# Interface edits in a minibinder against a Chitinophaga SRPBCC family protein

Target, an SRPBCC family protein from Chitinophaga: METINKLAEDYAASLIKVQERRKHWQLQSKPFLHKHLKEITEKTKLNWKAGSNETMQNLESVFIVFDHEPSGIVEQSQFSVAQKIKIGGFLSFSQTRNGQVIAWISFPFIDGMTEEKAKNEILETIEPEELTEESVNRFMHKFLGEMIQWENDARDEIGFVRHK

Starting design, a 65-residue minibinder: MTEEEMKFFVILPFLDVKPGEAMAMLKALKSDSEEADEILERISKRFSPEDKALIKEMREEMNKQ

A model of the two together, with the target as the first chain:
């Protein structure tokens, strides 16, 4: 009975912790992310936009997303000229079911060419109160570093060679 | 980039879209034509019921304006 009572207390505490995370997200973390990511878009000259998905309460996200753009790779055929479109990468801070936040990125890809589909990478699972100017800037540095590396890597997109 | 386009790009990694069809899907979402209906039906054939509903809602939002 003593161990059951201890576990019951731990379970009750875990429920309270989830509620506290969700409260902190709504009152502090989400407003801060909206403001800080918007400021980054305003202070830079990149083709990106900050936004959020708030359609499901307590499973919301706030993100910064590169717009789609011409890749500069042009396919010419007998009947058409078409430029392959690069679909942009993004950095997202997404609530999880227990109120923790996942910082993660989705990589760019060129539609119909190389990887054909975005690759995703989880950076870190964090507490909402850990979302500060310092930590978000650290994630932004990581994100932009990965975007730079993606642009610098030719992969297998070369003339005369078809990817598999 | 519109708000609705941005939402599409964020959900795209979770959709079961065949290689090379992402931009065709975006173009079809922006249209209410019968041709767009056929394109979306083809592209979303393997989508879960939840993803099909999401795409339908997204298309409605894109075409309100």
């Amino acid at each position: 009975m003593e161990t059951i009572n201890k576990l019951a207390e731990d379970y009750a505490a875990s429920l309270i912790k989830v509620q506290e995370r969700r409260k902190h997200w709504q009152l502090q973390s989400k407003p801060f992310l909206h403001k800080h990511l918007k400021e980054i878009t305003e202070k830079t000259k990149l083709n990106w936009k900050a936004g959020s998905n708030e359609t499901m309460q307590n499973l919301e996200s706030v993100f910064i997303v590169f717009d789609h753009e011409p890749s500069g790779i042009v396919e010419q055929s007998q009947f058409s000229v078409a430029q392959k479109i690069k679909i942009g990468g993004f950095l997202s801070f997404s609530q999880t079911r227990n109120g923790q936040v996942i910082a993660w990125i989705s990589f760019p890809f060129i539609d119909g060419m190389t990887e054909e589909k975005a690759k995703n990478e989880i950076l870190e699972t964090i507490e909402p109160e850990e979302l500060t100017e310092e930590s978000v800037n650290r994630f932004m540095h990581k994100f932009l570093g990965e975007m730079i590396q993606w642009e610098n890597d030719a992969r297998d997109e070369i003339g005369f060679v078809r990817h598999k | 980039m519109t708000e609705e386009e941005m939402k599409f790009f964020v959900i795209l990694p979770f959709l079961d879209v065949k290689p090379g069809e992402a931009m065709a899907m975006l173009k079809a979402l922006k249209s209410d034509s019968e041709e767009a209906d056929e394109i979306l039906e083809r592209i979303s054939k393997r989508f879960s019921p939840e993803d099909k509903a999401l795409i339908k809602e997204m298309r409605e939002e894109m075409n309100k304006q």

The site combines strands bearing target K49, F63, V65, F90 and W104 with loops bearing target H68, I85, I87, F109 and D111. The binder's first helix lies across this largely hydrophobic surface, while the following loop and the start of its second helix make backbone hydrogen bonds to target D111. All structures and binding outcomes here are computed, and none has been measured in an experiment.

Each variant is made from the running best, initially the starting design, and compared with it. Edits always refer to the binder.

## 1. E3W/L15W/M23T

Binder E3 forms a salt bridge with target K49, and L15 grazes target K117. M23, in the second helix, rests against target H68, I85, I87 and D111 and makes a backbone hydrogen bond to D111. With all three replaced, predicted binding is much weaker, and no reliable bound arrangement emerges. Threonine may be too short to fill the space left by methionine, but either tryptophan could also be responsible.

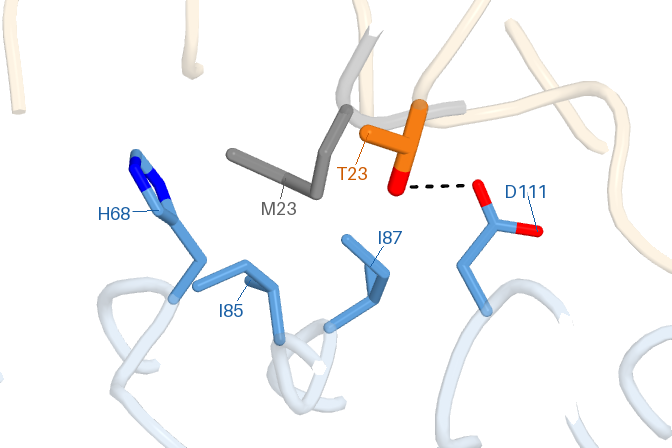
M23T, with the old side chain in gray, the new one in orange, and target H68, I85, I87 and D111 in blue. In every panel, a dashed line is a polar contact in that particular model; a bond that most other predictions lack is treated as absent in the text.

## 2. M1E

At the binder's N-terminus, M1 lies against target V65 and D67 and makes backbone hydrogen bonds to target K49 and D67. The variant comes out behind in the prediction. E1 keeps the bond to K49 but brings its negative charge close to D67, and binder E3 loses its salt bridge. Repulsion between the neighboring carboxylates is a likely cause.

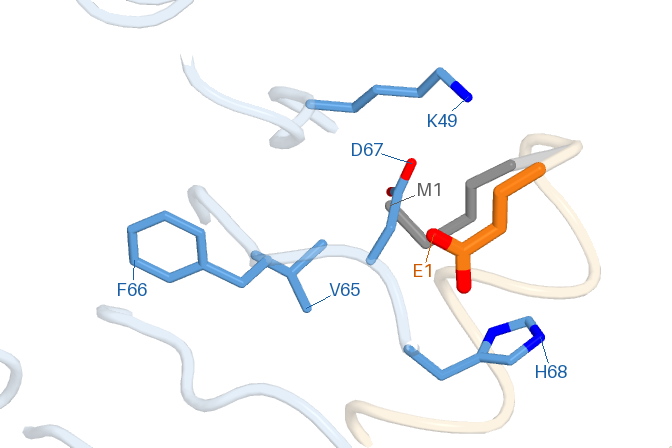
M1E beside target K49, V65, F66, D67 and H68.

## 3. T2S/E5K/P13E

Binder T2 and E5 make only marginal contact with target K49 and H68, respectively, whereas P13 in the first helix sits against target F90 and A118. The result is a large predicted loss, and the binder's placement becomes uncertain. A carboxylate is probably a poor match for proline's nonpolar partners, although the edits are not tested separately.

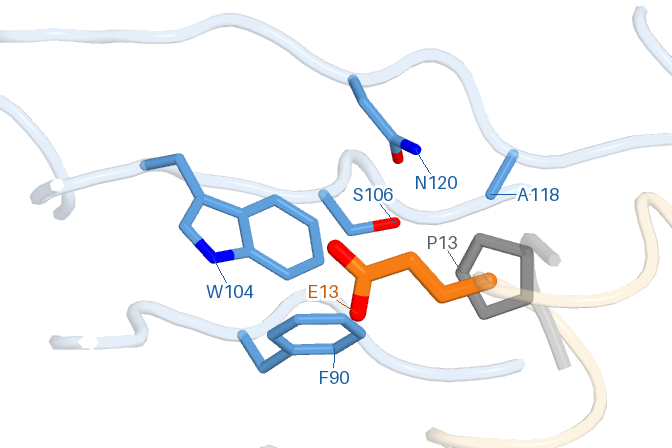
P13E overlaid on the earlier design's pose, with target F90, W104, S106 and A118.

## 4. M1F/F14N/L15A

Binder M1 contacts target K49, V65 and D67, F14 leans on target W104, and L15 brushes target K117. Predicted affinity decreases sharply. The modelled complex is too uncertain to show new contacts. Exchanging F14 for a small polar amide would remove an aromatic pairing, which is one plausible contribution among the three edits.

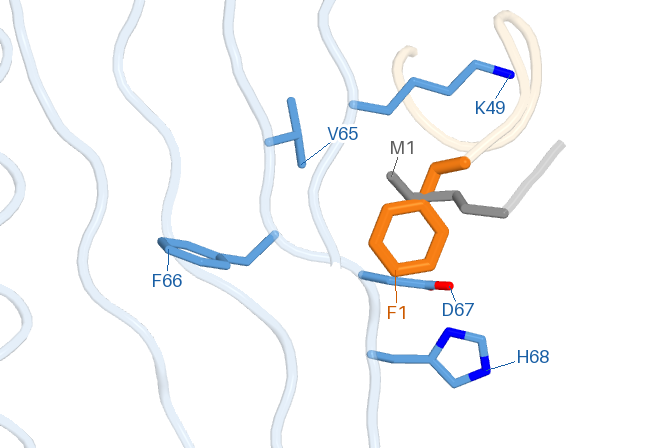
M1F overlaid on the earlier design's pose, near target K49, V65, F66 and D67.

## 5. G20H

G20, in the loop before the binder's second helix, hydrogen-bonds through its backbone to target D111. The histidine variant is expected to be a much weaker binder, and it has no well-defined position on the target. Glycine allows backbone angles and close approaches that other residues resist, so a bulky ring may distort this turn or crowd the target loop.

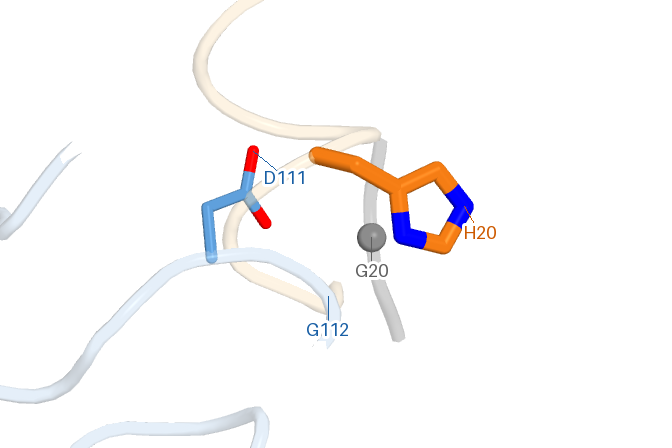
G20H superimposed on the earlier design's pose, beside target D111 and G112.

## 6. L15D

L15 follows the binder's first helix and only skims target K117. With aspartate there, predicted binding is far weaker. No dependable complex is modelled, despite the chance of pairing with the lysine. The slight original contact does not explain so large an effect; leucine may instead help hold the binder's own loop in shape.

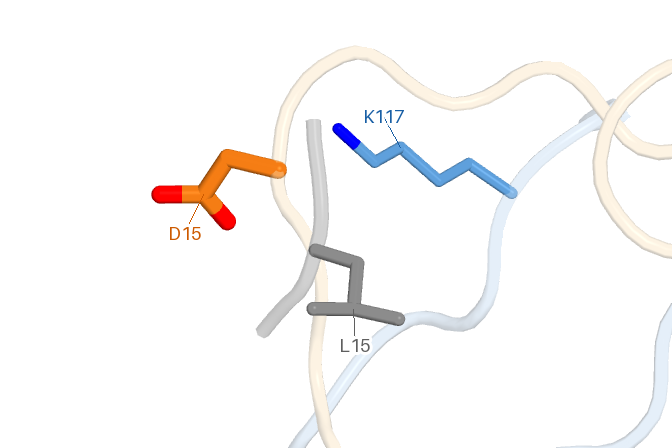
L15D superimposed on the earlier design's pose, next to target K117.

## 7. E3S/L12M/F14W

All three edits fall in the binder's first helix, where E3 pairs with target K49, L12 touches target I87 and F109, and F14 meets target W104. Predicted affinity decreases, and the new contacts cannot be assigned with confidence. Positions 12 and 14 stay hydrophobic, so shape may matter there as well as polarity, though an effect of E3S cannot be excluded.

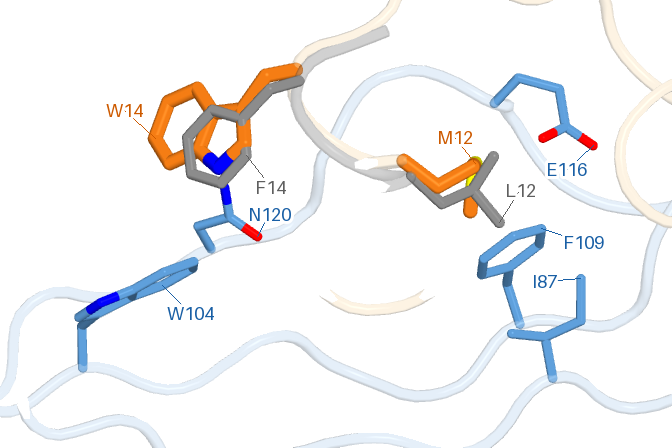
L12M and F14W with target I87, W104, F109, E116 and N120.

## 8. M6A

M6 extends from the binder's first helix onto target K49, A50, G51, F63 and V65. Shortening it to alanine gives a large predicted gain, and this variant becomes the running best.

A6 touches only target K49. Binder M1 now also rests against K49, and P19 moves from target E116 to T114 and E115. The E3 salt bridge and the backbone bond from M1 to target D67 both disappear, so neither seems essential. A reasonable inference is that methionine is too bulky here, and that small, helix-favoring alanine lets the binder settle better against the strands.

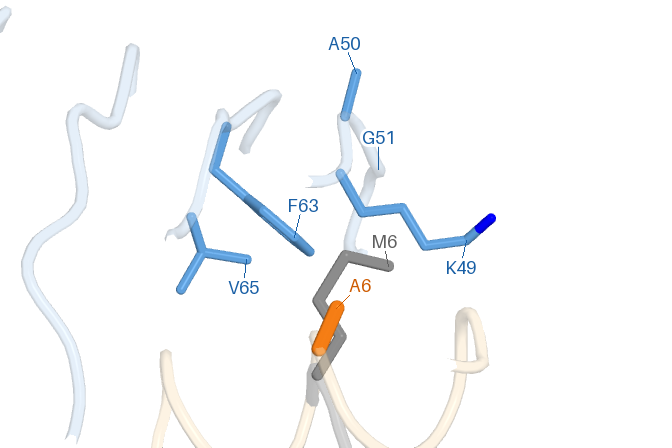
M6A facing target K49, A50, G51, F63 and V65.

## 9. A6E/K7R/E57M

In the running best, A6 touches target K49, K7 lies at the fringe of target S52 and F63, and binder E57 in the fourth helix has no lasting target contact. The variant falls far behind in the prediction, without a trustworthy bound structure. Glutamate restores bulk and adds charge at position 6, which fits the idea of limited room there, but the other edits may contribute.

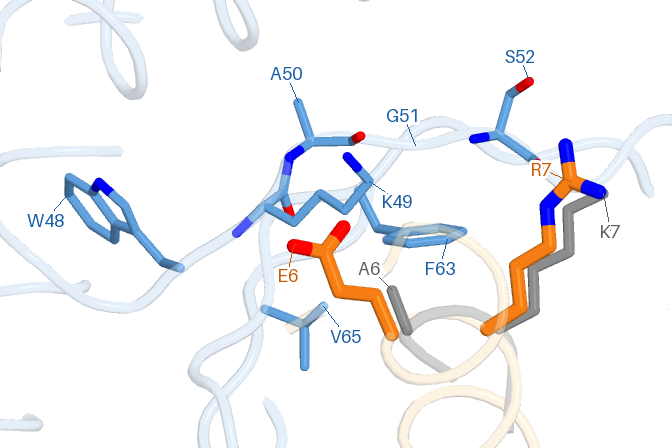
A6E and K7R overlaid on the earlier design's pose, with target K49, G51, S52, F63 and V65.

## 10. L12K

Binder L12 nestles against target I87 and F109, both nonpolar loop residues. Predicted binding is much weaker with lysine, and the binder cannot be placed reliably. The likely reason is the cost of drawing a charged amine out of water and into a hydrophobic patch.

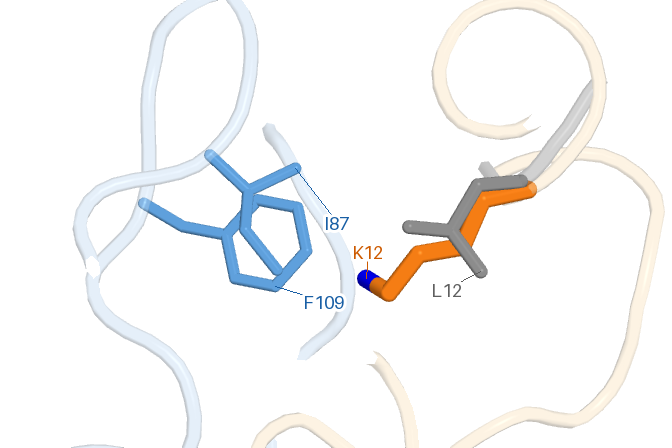
L12K overlaid on the earlier design's pose, beside target I87 and F109.

## 11. K7H/V10Y/P19S

Binder K7 scarcely reaches target S52 and F63, V10 sits on target F63, V65 and F90, and P19 lies against target T114 and E115. Predicted affinity increases, and all three edits join M6A in the running best.

H7 now contacts target N53. Y10 spreads across target N53, S61, F63, F90, S92 and W104, hydrogen-bonding to S61 and S92. S19 forms a hydrogen bond to the backbone of target T114. Tyrosine appears well suited to this mixed surface, offering a ring to the aromatic residues and a hydroxyl to the serines. Its contacts change most, but the predicted gain belongs to the three edits together.

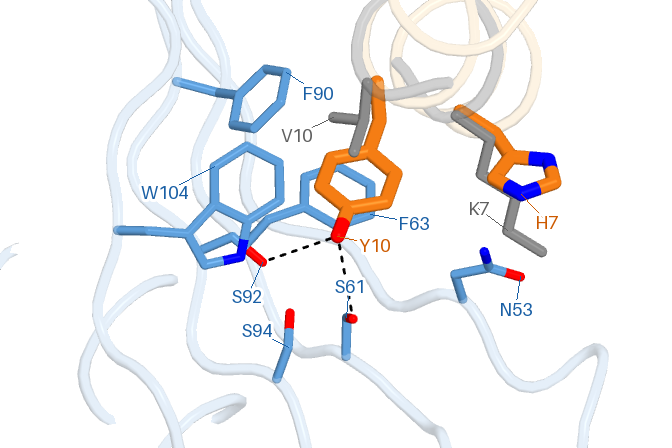
V10Y and K7H among target N53, S61, F63, F90, S92 and W104.

## 12. M1Y/S19T/E21D

Binder M1 now lies along target W48, K49, F66 and D67, S19 bonds to the backbone of target T114, and E21 grazes target D111. The combination produces a large predicted loss.

Y1 keeps the same neighbors and adds hydrogen bonds to the backbone of target K49, V65 and D67. T19 exchanges the T114 bond for contact with target G112, and D21 remains peripheral. The altered loop contact may be costly, but these changes do not clearly account for the size of the loss.

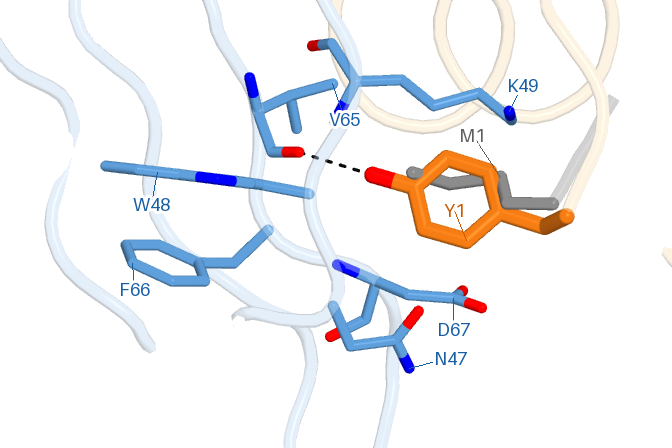
M1Y alongside target W48, K49, V65, F66 and D67.

## 13. A22L

A22, near the start of the binder's second helix, makes a backbone hydrogen bond to target D111. With leucine, the design comes out far behind in the prediction. L22 reaches target I87, F109 and D111, but the backbone bonds from binder positions 22 and 23 to D111 are gone. Binder L12 also loses target F109, and M23 loses target I87. The larger side chain seems to win its contacts by displacing those of its neighbors.

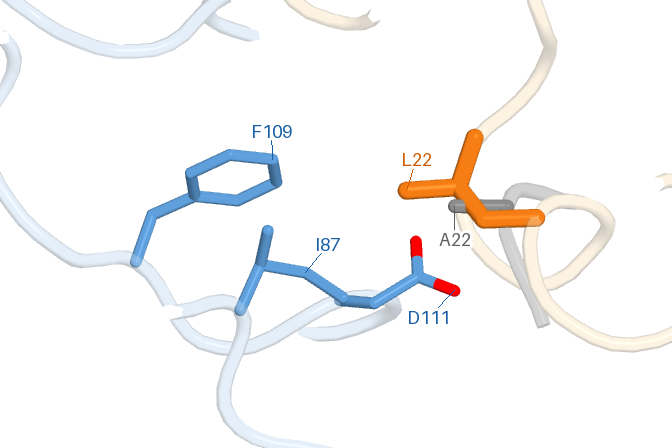
A22L with target I87, F109 and D111.

## 14. L12A

In the running best, L12 rests on target F109. Predicted affinity decreases greatly when it is trimmed to alanine. A12 has no persistent partner and the binder shifts, separating Y10 from target N53 and P13 from target F90. Together with L12K, this suggests that position 12 needs both hydrophobic character and enough reach to brace the helix.

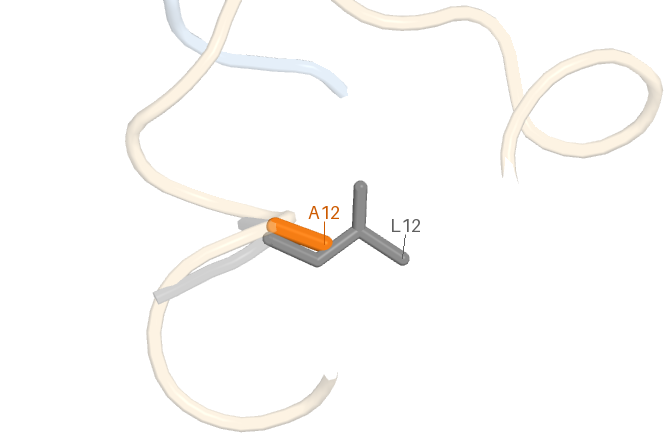
L12A, with the old binder overlaid on the new pose and no target residue near enough to draw.

## 15. M1N/S19R/A22K

Binder M1 contacts target W48, K49, F66 and D67, while S19 and A22 hydrogen-bond to target T114 and D111, respectively. This variant is expected to be a far weaker binder, and its orientation on the target is unresolved. Lysine at position 22 may crowd the interface as leucine appears to, despite a charge complementary to D111. Its effect cannot be separated from those of the other edits.

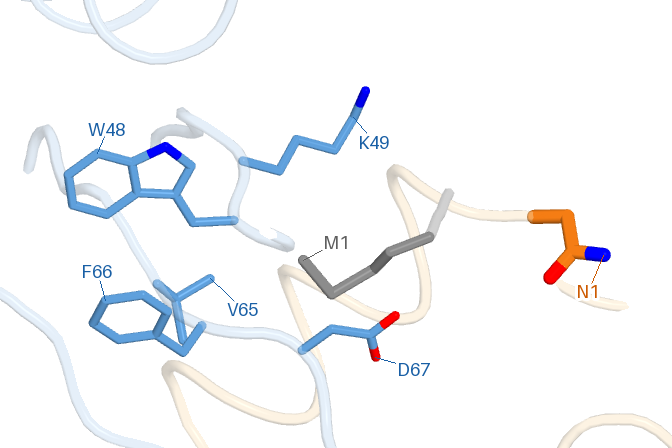
M1N superimposed on the earlier design's pose, near target W48, K49, F66 and D67.

## 16. T2K/Y10S/F14D

Binder T2 brushes target K49, Y10 spans the aromatic residues and serines of the target strands, and F14 adjoins target W104. Predicted binding is much weaker, with no credible docked arrangement. Replacing both rings with short polar side chains probably strips away much of the helix's hydrophobic contact, although no single edit is isolated.

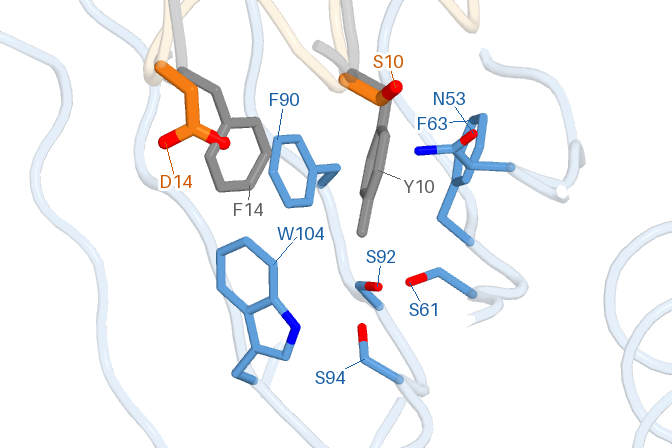
Y10S and F14D overlaid on the earlier design's pose, with target S61, F63, F90, S92 and W104.

## 17. A6M/Y10I/A22G

Binder A6 touches target K49, Y10 bonds to target S61 and S92 amid the aromatic residues, and the A22 backbone bonds to target D111. A large predicted loss follows, leaving the new contacts uncertain. Each edit has a plausible cost: methionine reverses the earlier predicted gain, isoleucine lacks tyrosine's reach and hydroxyl, and glycine may loosen the second helix.

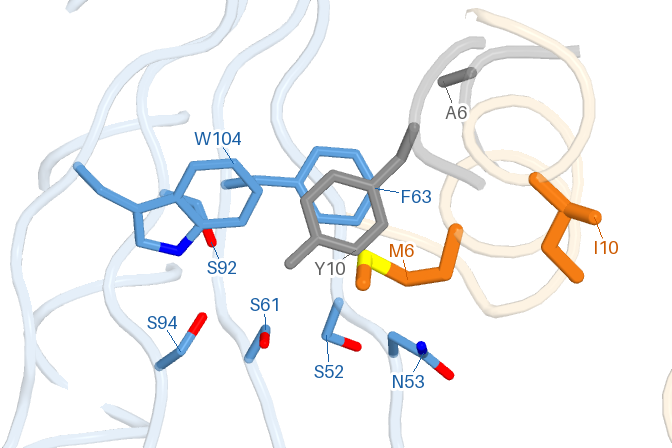
Y10I and A6M overlaid on the earlier design's pose, with target N53, S61, F63, S92 and W104.

## 18. F9I/Y10F/F14V

These edits cover aromatic residues along the binder's first helix: F9 against target H68 and I87, Y10 around target S61, F63, F90 and S92, and F14 against target W104. Predicted affinity drops steeply, and no convincing complex results. All three replacements are nonpolar, so hydrophobicity alone appears insufficient. The missing rings at positions 9 and 14, the missing hydroxyl at position 10, or both could be responsible.

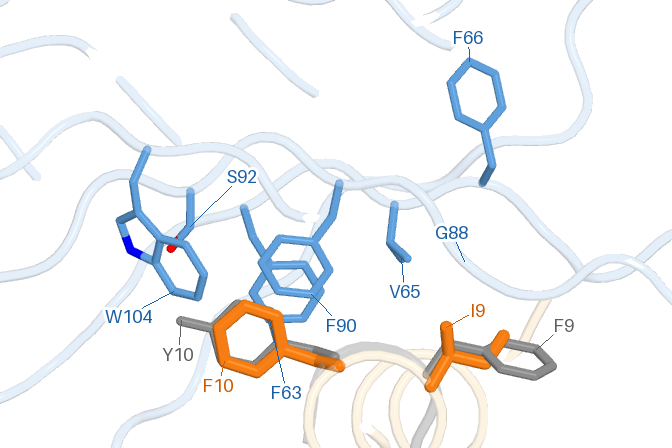
Y10F and F9I superimposed on the earlier design's pose, with target F63, V65, F90, S92 and W104.

## 19. E57Q

Binder E57 sits in the fourth helix and makes no sustained contact with the target. Predicted binding is essentially unchanged, and the running best is retained. Q57 likewise finds no steady partner, which probably explains why removing the charge matters so little.

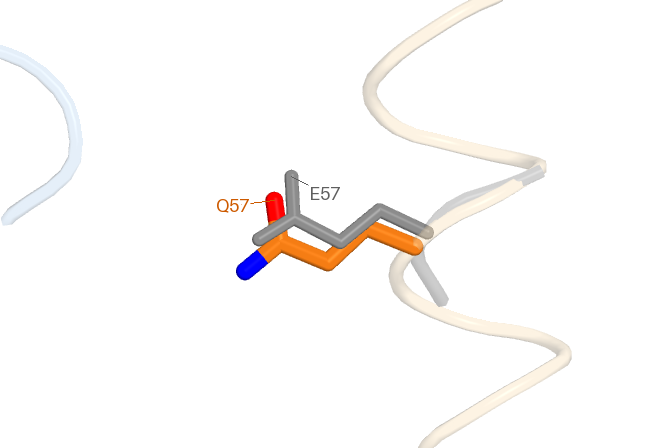
E57Q, with no target residue near enough to draw.

## The best design and what the target favors

The best design carries M6A/K7H/V10Y/P19S, from variants 8 and 11. Its predicted binding is much stronger than that of the starting design, and its interface is modelled with confidence.

Final sequence: MTEEEAHFFYILPFLDVKSGEAMAMLKALKSDSEEADEILERISKRFSPEDKALIKEMREEMNKQ

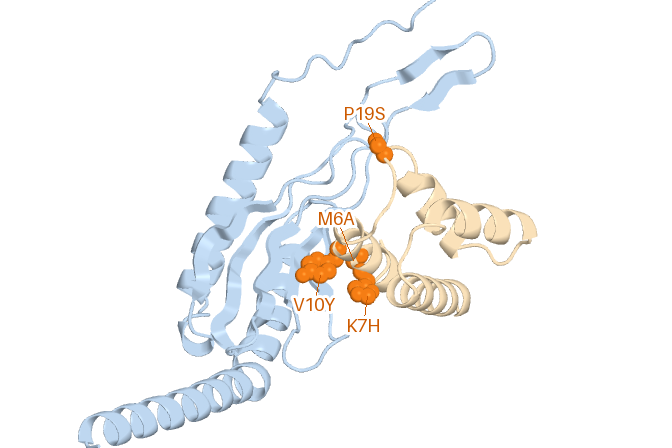
The whole final complex, with the target in pale blue, the binder in pale orange and the side chains that differ from the start as orange spheres.

The predictions favor a first helix that fits the target strands closely. The clearest single-edit evidence supports a small side chain, alanine, at binder position 6 and a sizeable nonpolar one, leucine, at position 12 against target F109. Tyrosine at position 10 matches target F63, F90 and W104 while bonding to S61 and S92, though its benefit is seen only together with H7 and S19. Binder F9, P13 and F14 complete this face, and M1 covers target W48, K49, F66 and D67. The case for keeping F9, P13 and F14 rests on their contacts and on combined edits.

Beyond that helix, the favored interface relies heavily on the binder's backbone. G20, A22 and M23 bond through it to target D111, and L15 does so to target K117. The predictions support glycine at position 20, alanine at 22 and leucine at 15, with the S19 hydroxyl reaching the backbone of target T114 and the long nonpolar M23 lying against target H68, I85 and I87.

They disfavor bulk at binder positions 6, 20 and 22, acidic residues at 1 and 15, and a charged or very short side chain at 12. Extra contacts at one residue are a poor guide on this target: A22L adds them with a large predicted loss, whereas M6A gives them up with a large predicted gain.